The surface covered by the binder, on a histidine kinase from Nostocales (possibly a single domain of it), was mostly helical and ran into a loop at the N-terminus. It combined aliphatic and aromatic side chains with both basic and acidic groups. The binder was an 86-residue minibinder of three helices.

Target sequence: MNNLSTKDLNRLRSQAKIIMNRVEIFIETYLLEAPPDENLINEALQEIIKATNSLTAAASKMKTAETAHKLNG

Starting binder sequence: VIQTLINYRKASKYYENEPDKIIARVKELEEIGSADAKKEIEILSQKFLLLIVGMLNAIVGSLKKLGVNTKELEKWVDGWTEVVNY

The predicted pose of the binder on its target:
Amino acid sequence: MNNLSTKDLNRLRSQAKIIMNRVEIFIETYLLEAPPDENLINEALQEIIKATNSLTAAASKMKTAETAHKLNG
Amino acid sequence: VIQTLINYRKASKYYENEPDKIIARVKELEEIGSADAKKEIEILSQKFLLLIVGMLNAIVGSLKKLGVNTKELEKWVDGWTEVVNY
């Protein structure tokens, strides 16, 4: 895997923390309102997937930029 | 549900602490700037991405215990694992 800068790592850490917080809130809601409405469950899952997409997109950009640099350089 | 929450909080603490350690070490190695330091940064970068994979798997496991359909999230986790490993 390619070298990640401190800035890249901090961005990934921030996104990971957002995901962990959203999942914790979801589980806490499930405890209080069990079982939650299926629509609420699906909405929460979509928010988690959206945050995961942002994290994957950031990682893919880092790989793509490194590959393009090697080919062009 | 309470046990699932307790287990999730343990995982969350682990995945909060380990990334901070990696970032601190990378910062030190960037100041050194040697060839050996750059090689260690590559290893730490891989470890960091693998920690994120572990985090996603812990999320999937917790949601499965609640009976949540995790099929779509599992596809994203699998894709992430492939990106990290090669």

Each variant carried one substitution and was ranked against the parent sequence, meaning the best design up to that point. All structures and effects were computed by a predictive model, and none was confirmed by experiment.

For the Lys27 to Arg variant, predicted affinity stayed level with that of the parent sequence. In the binder's first helix, lysine had only grazed target Thr6, whereas arginine packed against it, as did neighbouring binder Val26. The substitution preserved the positive charge, the closer contact brought no evident benefit, and Lys27 was retained.

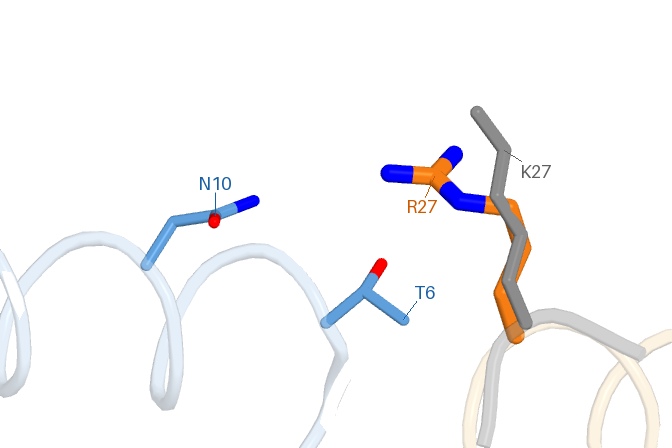
Binder Lys27 to Arg, with the old side chain in gray, the new one in orange, and target Thr6 and Asn10 in blue. In every panel, a dashed line is a polar contact in that particular model; the text goes by what most predictions agree on, which may be fewer bonds.

As for Leu66 to Phe, the design was predicted to bind about as well as before. Leucine, in the second helix, lay against target Ile27 and Tyr30 and hydrogen-bonded to Tyr30 through its backbone. Phenylalanine kept Ile27 but exchanged Tyr30 for target Leu31, which binder Ile2 no longer reached. Gains and losses may have cancelled, and leucine stayed.

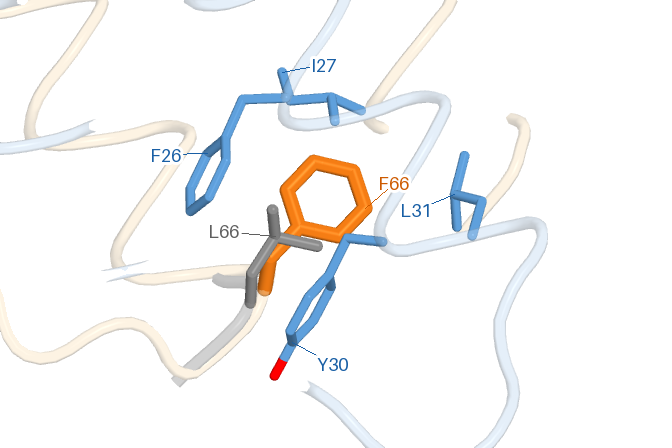
Binder Leu66 to Phe, beside target Phe26, Ile27, Tyr30 and Leu31.

In the prediction, Ile41 to Ser amounted to a neutral change. The second-helix isoleucine rested on Asn3 in the target's N-terminal loop, which the smaller, polar serine scarcely reached. That packing therefore seemed to contribute little, and the parent sequence was unchanged.

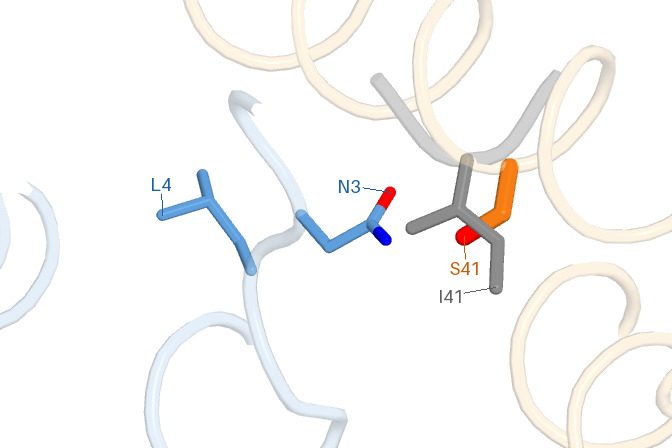
Binder Ile41 to Ser, with target Asn3 and Leu4.

The Leu73 to Val variant behaved in the model as a binder equivalent to the parent sequence. Leucine extended from the third helix to target Ile48, while the shorter valine made no consistent contact with the target. This hydrophobic contact appeared dispensable, but the substitution was not carried forward.

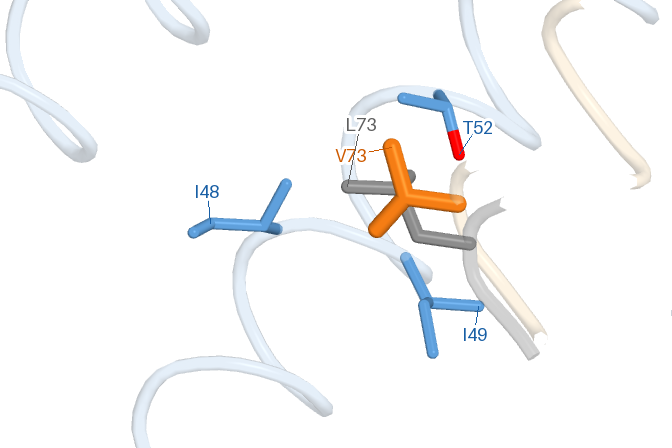
Binder Leu73 to Val, with target Ile48, Ile49 and Thr52.

According to the model, Leu66 to Ile probably left recognition of the target intact. Isoleucine preserved the packing and backbone hydrogen bond with target Tyr30 but gave up target Ile27, while elsewhere binder Lys27 settled against target Thr6. Position 66 thus tolerated differently shaped hydrophobic side chains, and leucine again remained.

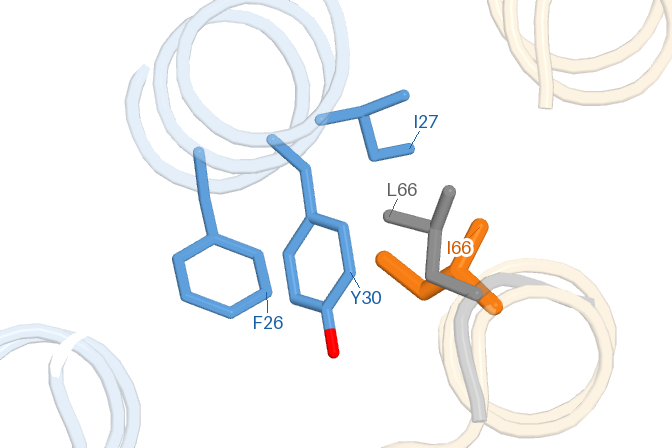
Binder Leu66 to Ile, beside target Phe26, Ile27 and Tyr30.

Trp80 to Phe yielded a binder expected to grip the target more firmly than the parent sequence did. In the third helix, tryptophan had covered target Leu55, Thr56 and Ala59 and hydrogen-bonded to Thr56. Phenylalanine kept only the packing against Leu55 and Thr56. Binder Leu66 also lost its backbone bond to target Tyr30, and binder Val83 its contact with target Lys63. The smaller ring may have fitted more comfortably, although the contacts alone did not explain the gain. Phe80 was carried forward.

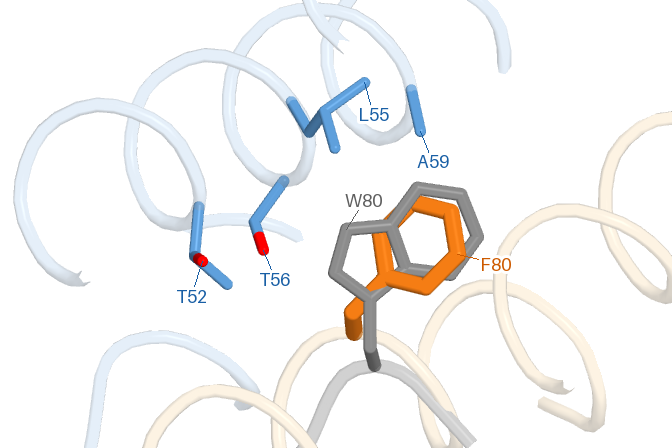
Binder Trp80 to Phe, with target Thr52, Leu55, Thr56 and Ala59.

For the Phe48 to Tyr variant, computed affinity remained close to that of the new parent sequence. Either ring reached from the second helix to target Leu9, Leu12 and Arg13. Tyrosine added a hydrogen bond to the backbone of Arg13, and binder Leu66 regained its bond to target Tyr30. The cost of removing water from the hydroxyl may have offset these additions, and Phe48 was kept.

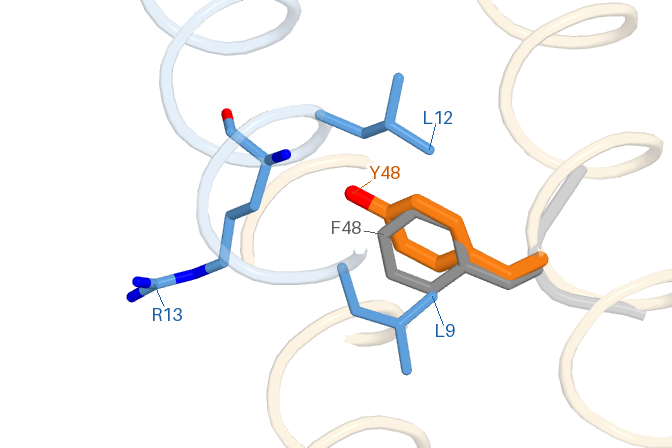
Binder Phe48 to Tyr, beside target Leu9, Leu12 and Arg13.

With Leu63 to Phe, modelled binding ended up much as before. Leucine, in the second helix, touched target Phe26, and the larger phenylalanine also reached target Val23, Leu45 and Ile48. This hydrophobic patch apparently had room for a ring, but broader contact conferred no advantage, so the variant was set aside.

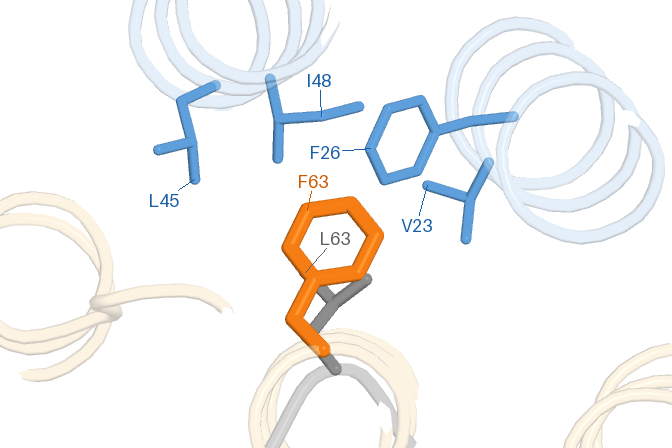
Binder Leu63 to Phe, among target Val23, Phe26, Leu45 and Ile48.

The predicted effect of Ile41 to Val was neutral. Valine, also branched but one carbon smaller, maintained the packing against target Asn3. Together with the serine variant, this suggested that side-chain size mattered little here over the range tried. Ile41 remained in place.

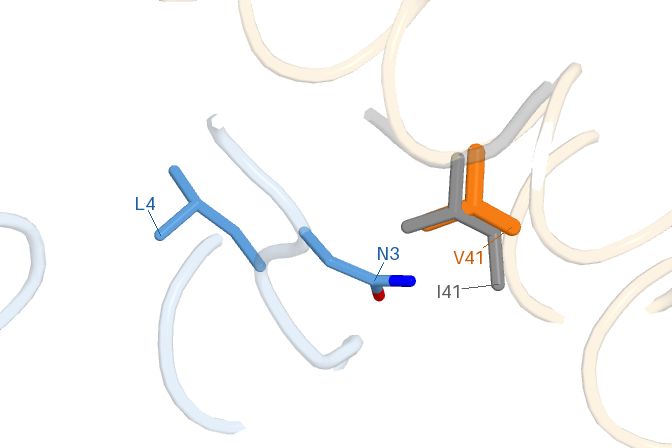
Binder Ile41 to Val, with target Asn3 and Leu4.

The Pro19 to Met variant behaved as an improved binder in the prediction. Proline, within the first helix, had no stable contact with the target, whereas methionine lay against target Arg13 and Ala16. Binder Glu16 also gained packing on Arg13, and binder Ser45 bonded to the backbone of target Asn2, although binder Ile59 lost target Met20. The flexible nonpolar chain plausibly suited the alanine and the aliphatic stem of the arginine, and removing proline may also have made the helix more regular. Met19 joined the parent sequence.

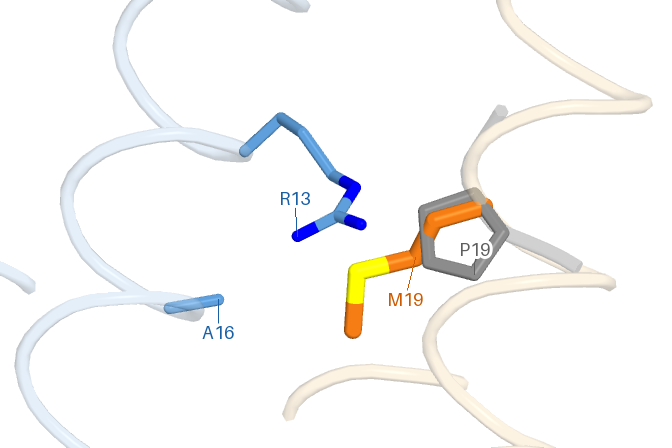
Binder Pro19 to Met, beside target Arg13 and Ala16.

The model indicated that Glu16 to Lys probably left recognition unaltered. The first-helix glutamate formed salt bridges with target Arg13 and Lys17 and packed against target Arg13 and Met20. Lysine forfeited the bridges and lay along target Lys17 and Met20. Tolerance of a charge reversal suggested that these ion pairs offered little net benefit. Glu16 was retained.

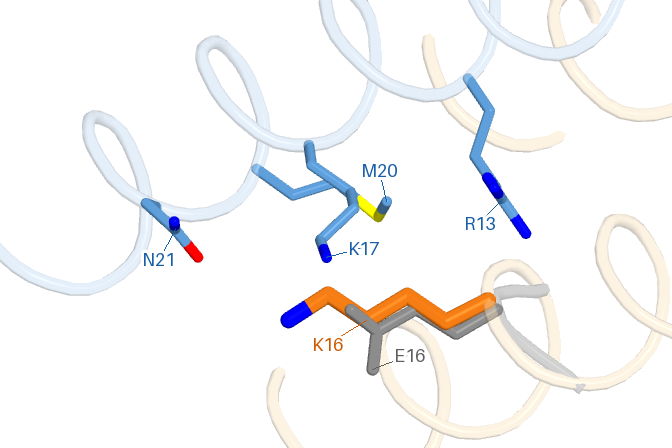
Binder Glu16 to Lys, with target Arg13, Lys17, Met20 and Asn21.

Ile2 to Met gave a binder predicted to hold the target about as firmly as the parent sequence did. At the start of the first helix, both side chains met target Leu31, so one hydrophobic residue seemingly stood in for the other. Elsewhere, binder Val83 gained target Ser60 and binder Glu16 lost its salt bridge to target Lys17. The substitution was not adopted.

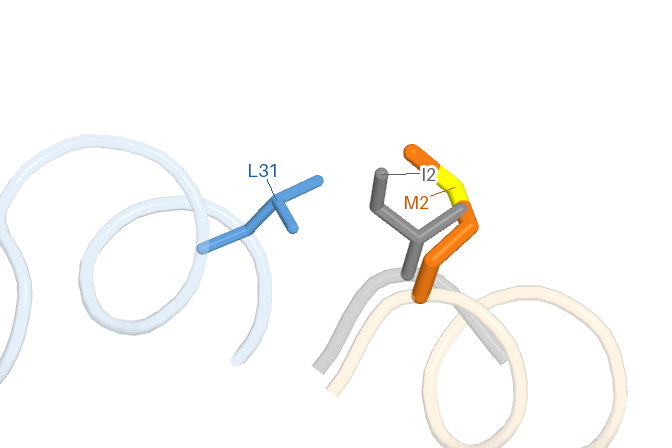
Binder Ile2 to Met, beside target Leu31.

For the Trp76 to Ala variant, predicted affinity rose relative to the parent sequence. The third-helix tryptophan had rested on target Ile49 and Asn53, while alanine sat against target Thr52. Binder Val83 gained target Ser60, but binder Ile52 and Leu73 lost their packing with target Leu55 and Ile48, respectively. Removing the bulky indole may have let the helices sit together more easily, though the contacts did not establish this. Ala76 was carried forward.

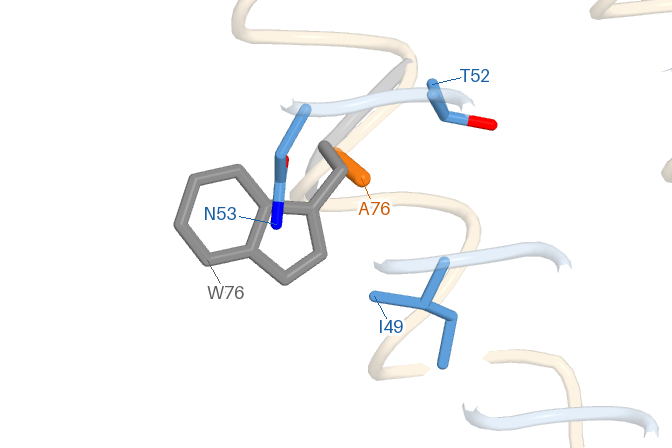
Binder Trp76 to Ala, with target Ile49, Thr52 and Asn53.

As for Glu72 to Leu, the design was expected to bind about as well as before. Glutamate, in the third helix, hydrogen-bonded to target Gln46 and packed against target Ile49. Leucine could not form that bond and only brushed Ile49, but binder Leu73 recovered target Ile48 and binder Glu16 packed against target Lys17, perhaps in compensation. Glu72 stayed.

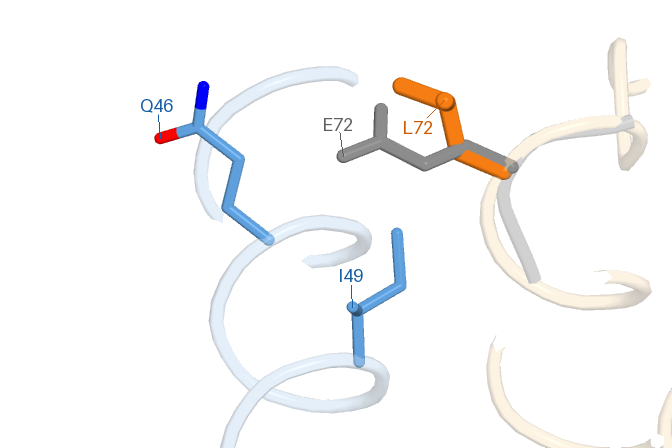
Binder Glu72 to Leu, beside target Gln46 and Ile49.

Ile2 to Val was, by computation, a neutral change. The shorter side chain made only glancing contact with target Leu31, against which isoleucine had packed, and binder Val1 lost target Tyr30. Packing at the binder's N-terminus thus appeared to add little, and the parent sequence stood.

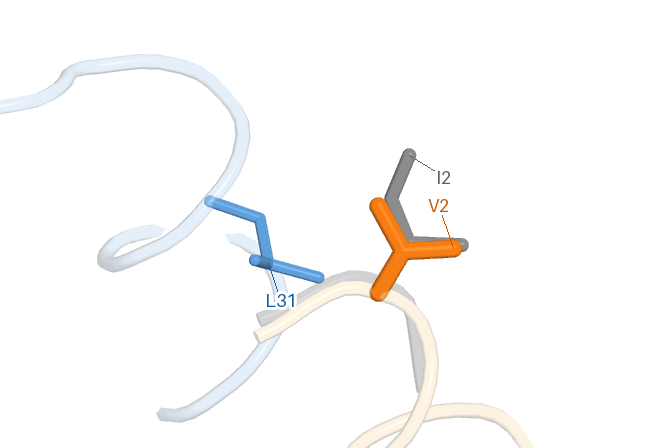
Binder Ile2 to Val, beside target Leu31.

The Val1 to Ser variant behaved in the model as an improved binder. Valine, just ahead of the first helix, had lain against target Tyr30 and Leu31, whereas serine merely skimmed Leu31. Binder Ile2 also lost Leu31, while binder Leu63 gained target Ile27. A small polar residue may have suited the chain end and let the second helix settle, but the contacts gave no firm explanation. Ser1 was adopted.

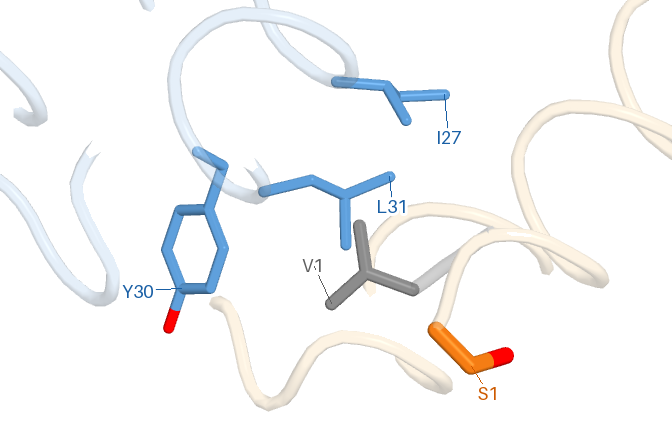
Binder Val1 to Ser, with target Ile27, Tyr30 and Leu31.

According to the model, Glu16 to Tyr probably preserved recognition of the target. Tyrosine packed against target Arg13, Lys17 and Met20, as glutamate did in this parent sequence, but could not form its salt bridges. Binder Glu42 also lost hydrogen bonds to target Met1 and Asn3. As with lysine at position 16, packing seemed sufficient without a negative charge. Glu16 was kept.

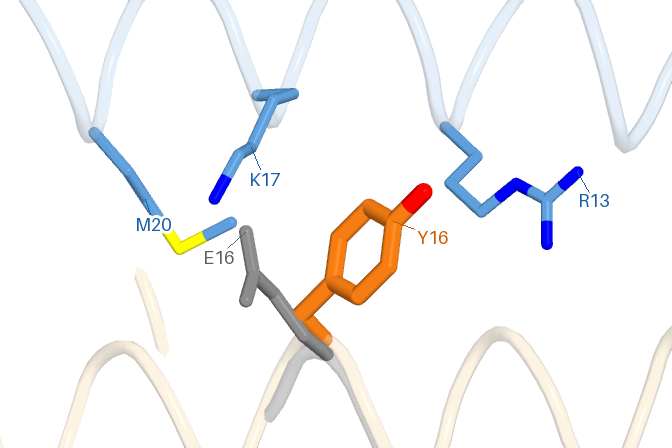
Binder Glu16 to Tyr, beside target Arg13, Lys17 and Met20.

The best design overall combined Val1 to Ser, Pro19 to Met, Trp76 to Ala and Trp80 to Phe. It ranked far above the starting design in predicted binding, and its interface was modelled with confidence.

Final binder sequence: SIQTLINYRKASKYYENEMDKIIARVKELEEIGSADAKKEIEILSQKFLLLIVGMLNAIVGSLKKLGVNTKELEKAVDGFTEVVNY

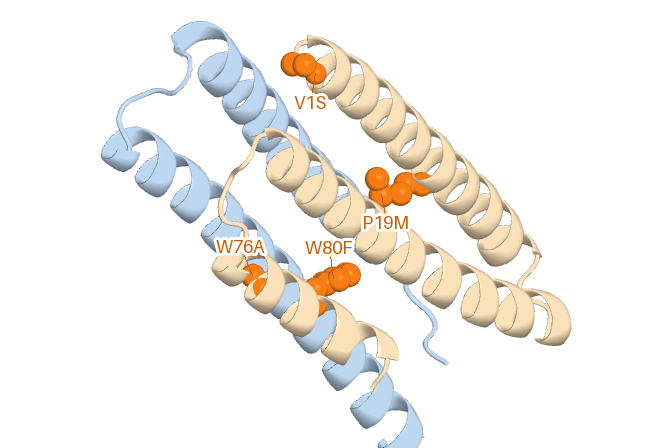
The whole final complex, with the target in pale blue, the binder in pale orange, and side chains that differ from the start as orange spheres.

Taken together, the predictions favored a broad hydrophobic face supported by polar contacts. Binder Ile23 and Phe48 covered the region of target Leu9 and Arg13, binder Met55 met target Ala16 and Met20, and binder Leu5, Tyr8, Ile59, Leu63 and Leu66 lined the nonpolar stretch from target Val23 to Leu31. Binder Arg9 paired with target Glu24 and Glu28, binder Asp20 paired with target Arg13, and binder Glu30 and Ser45 hydrogen-bonded near the target's N-terminus. Most of these positions were never varied, so their roles rested on the modelled structure alone.

Among the positions tested, the predictions favored methionine over proline at 19, alanine at 76 and phenylalanine at 80 opposite the helix bearing target Thr52 and Thr56, and a small polar residue at position 1. They accepted either aromatic residue tried at 48, aliphatic or aromatic side chains at 63 and 66, and long side chains regardless of charge at 16. They argued against proline at that point in the first helix, against tryptophan at 76 or 80, and against assuming that added contact or another hydrogen bond would in itself improve a design.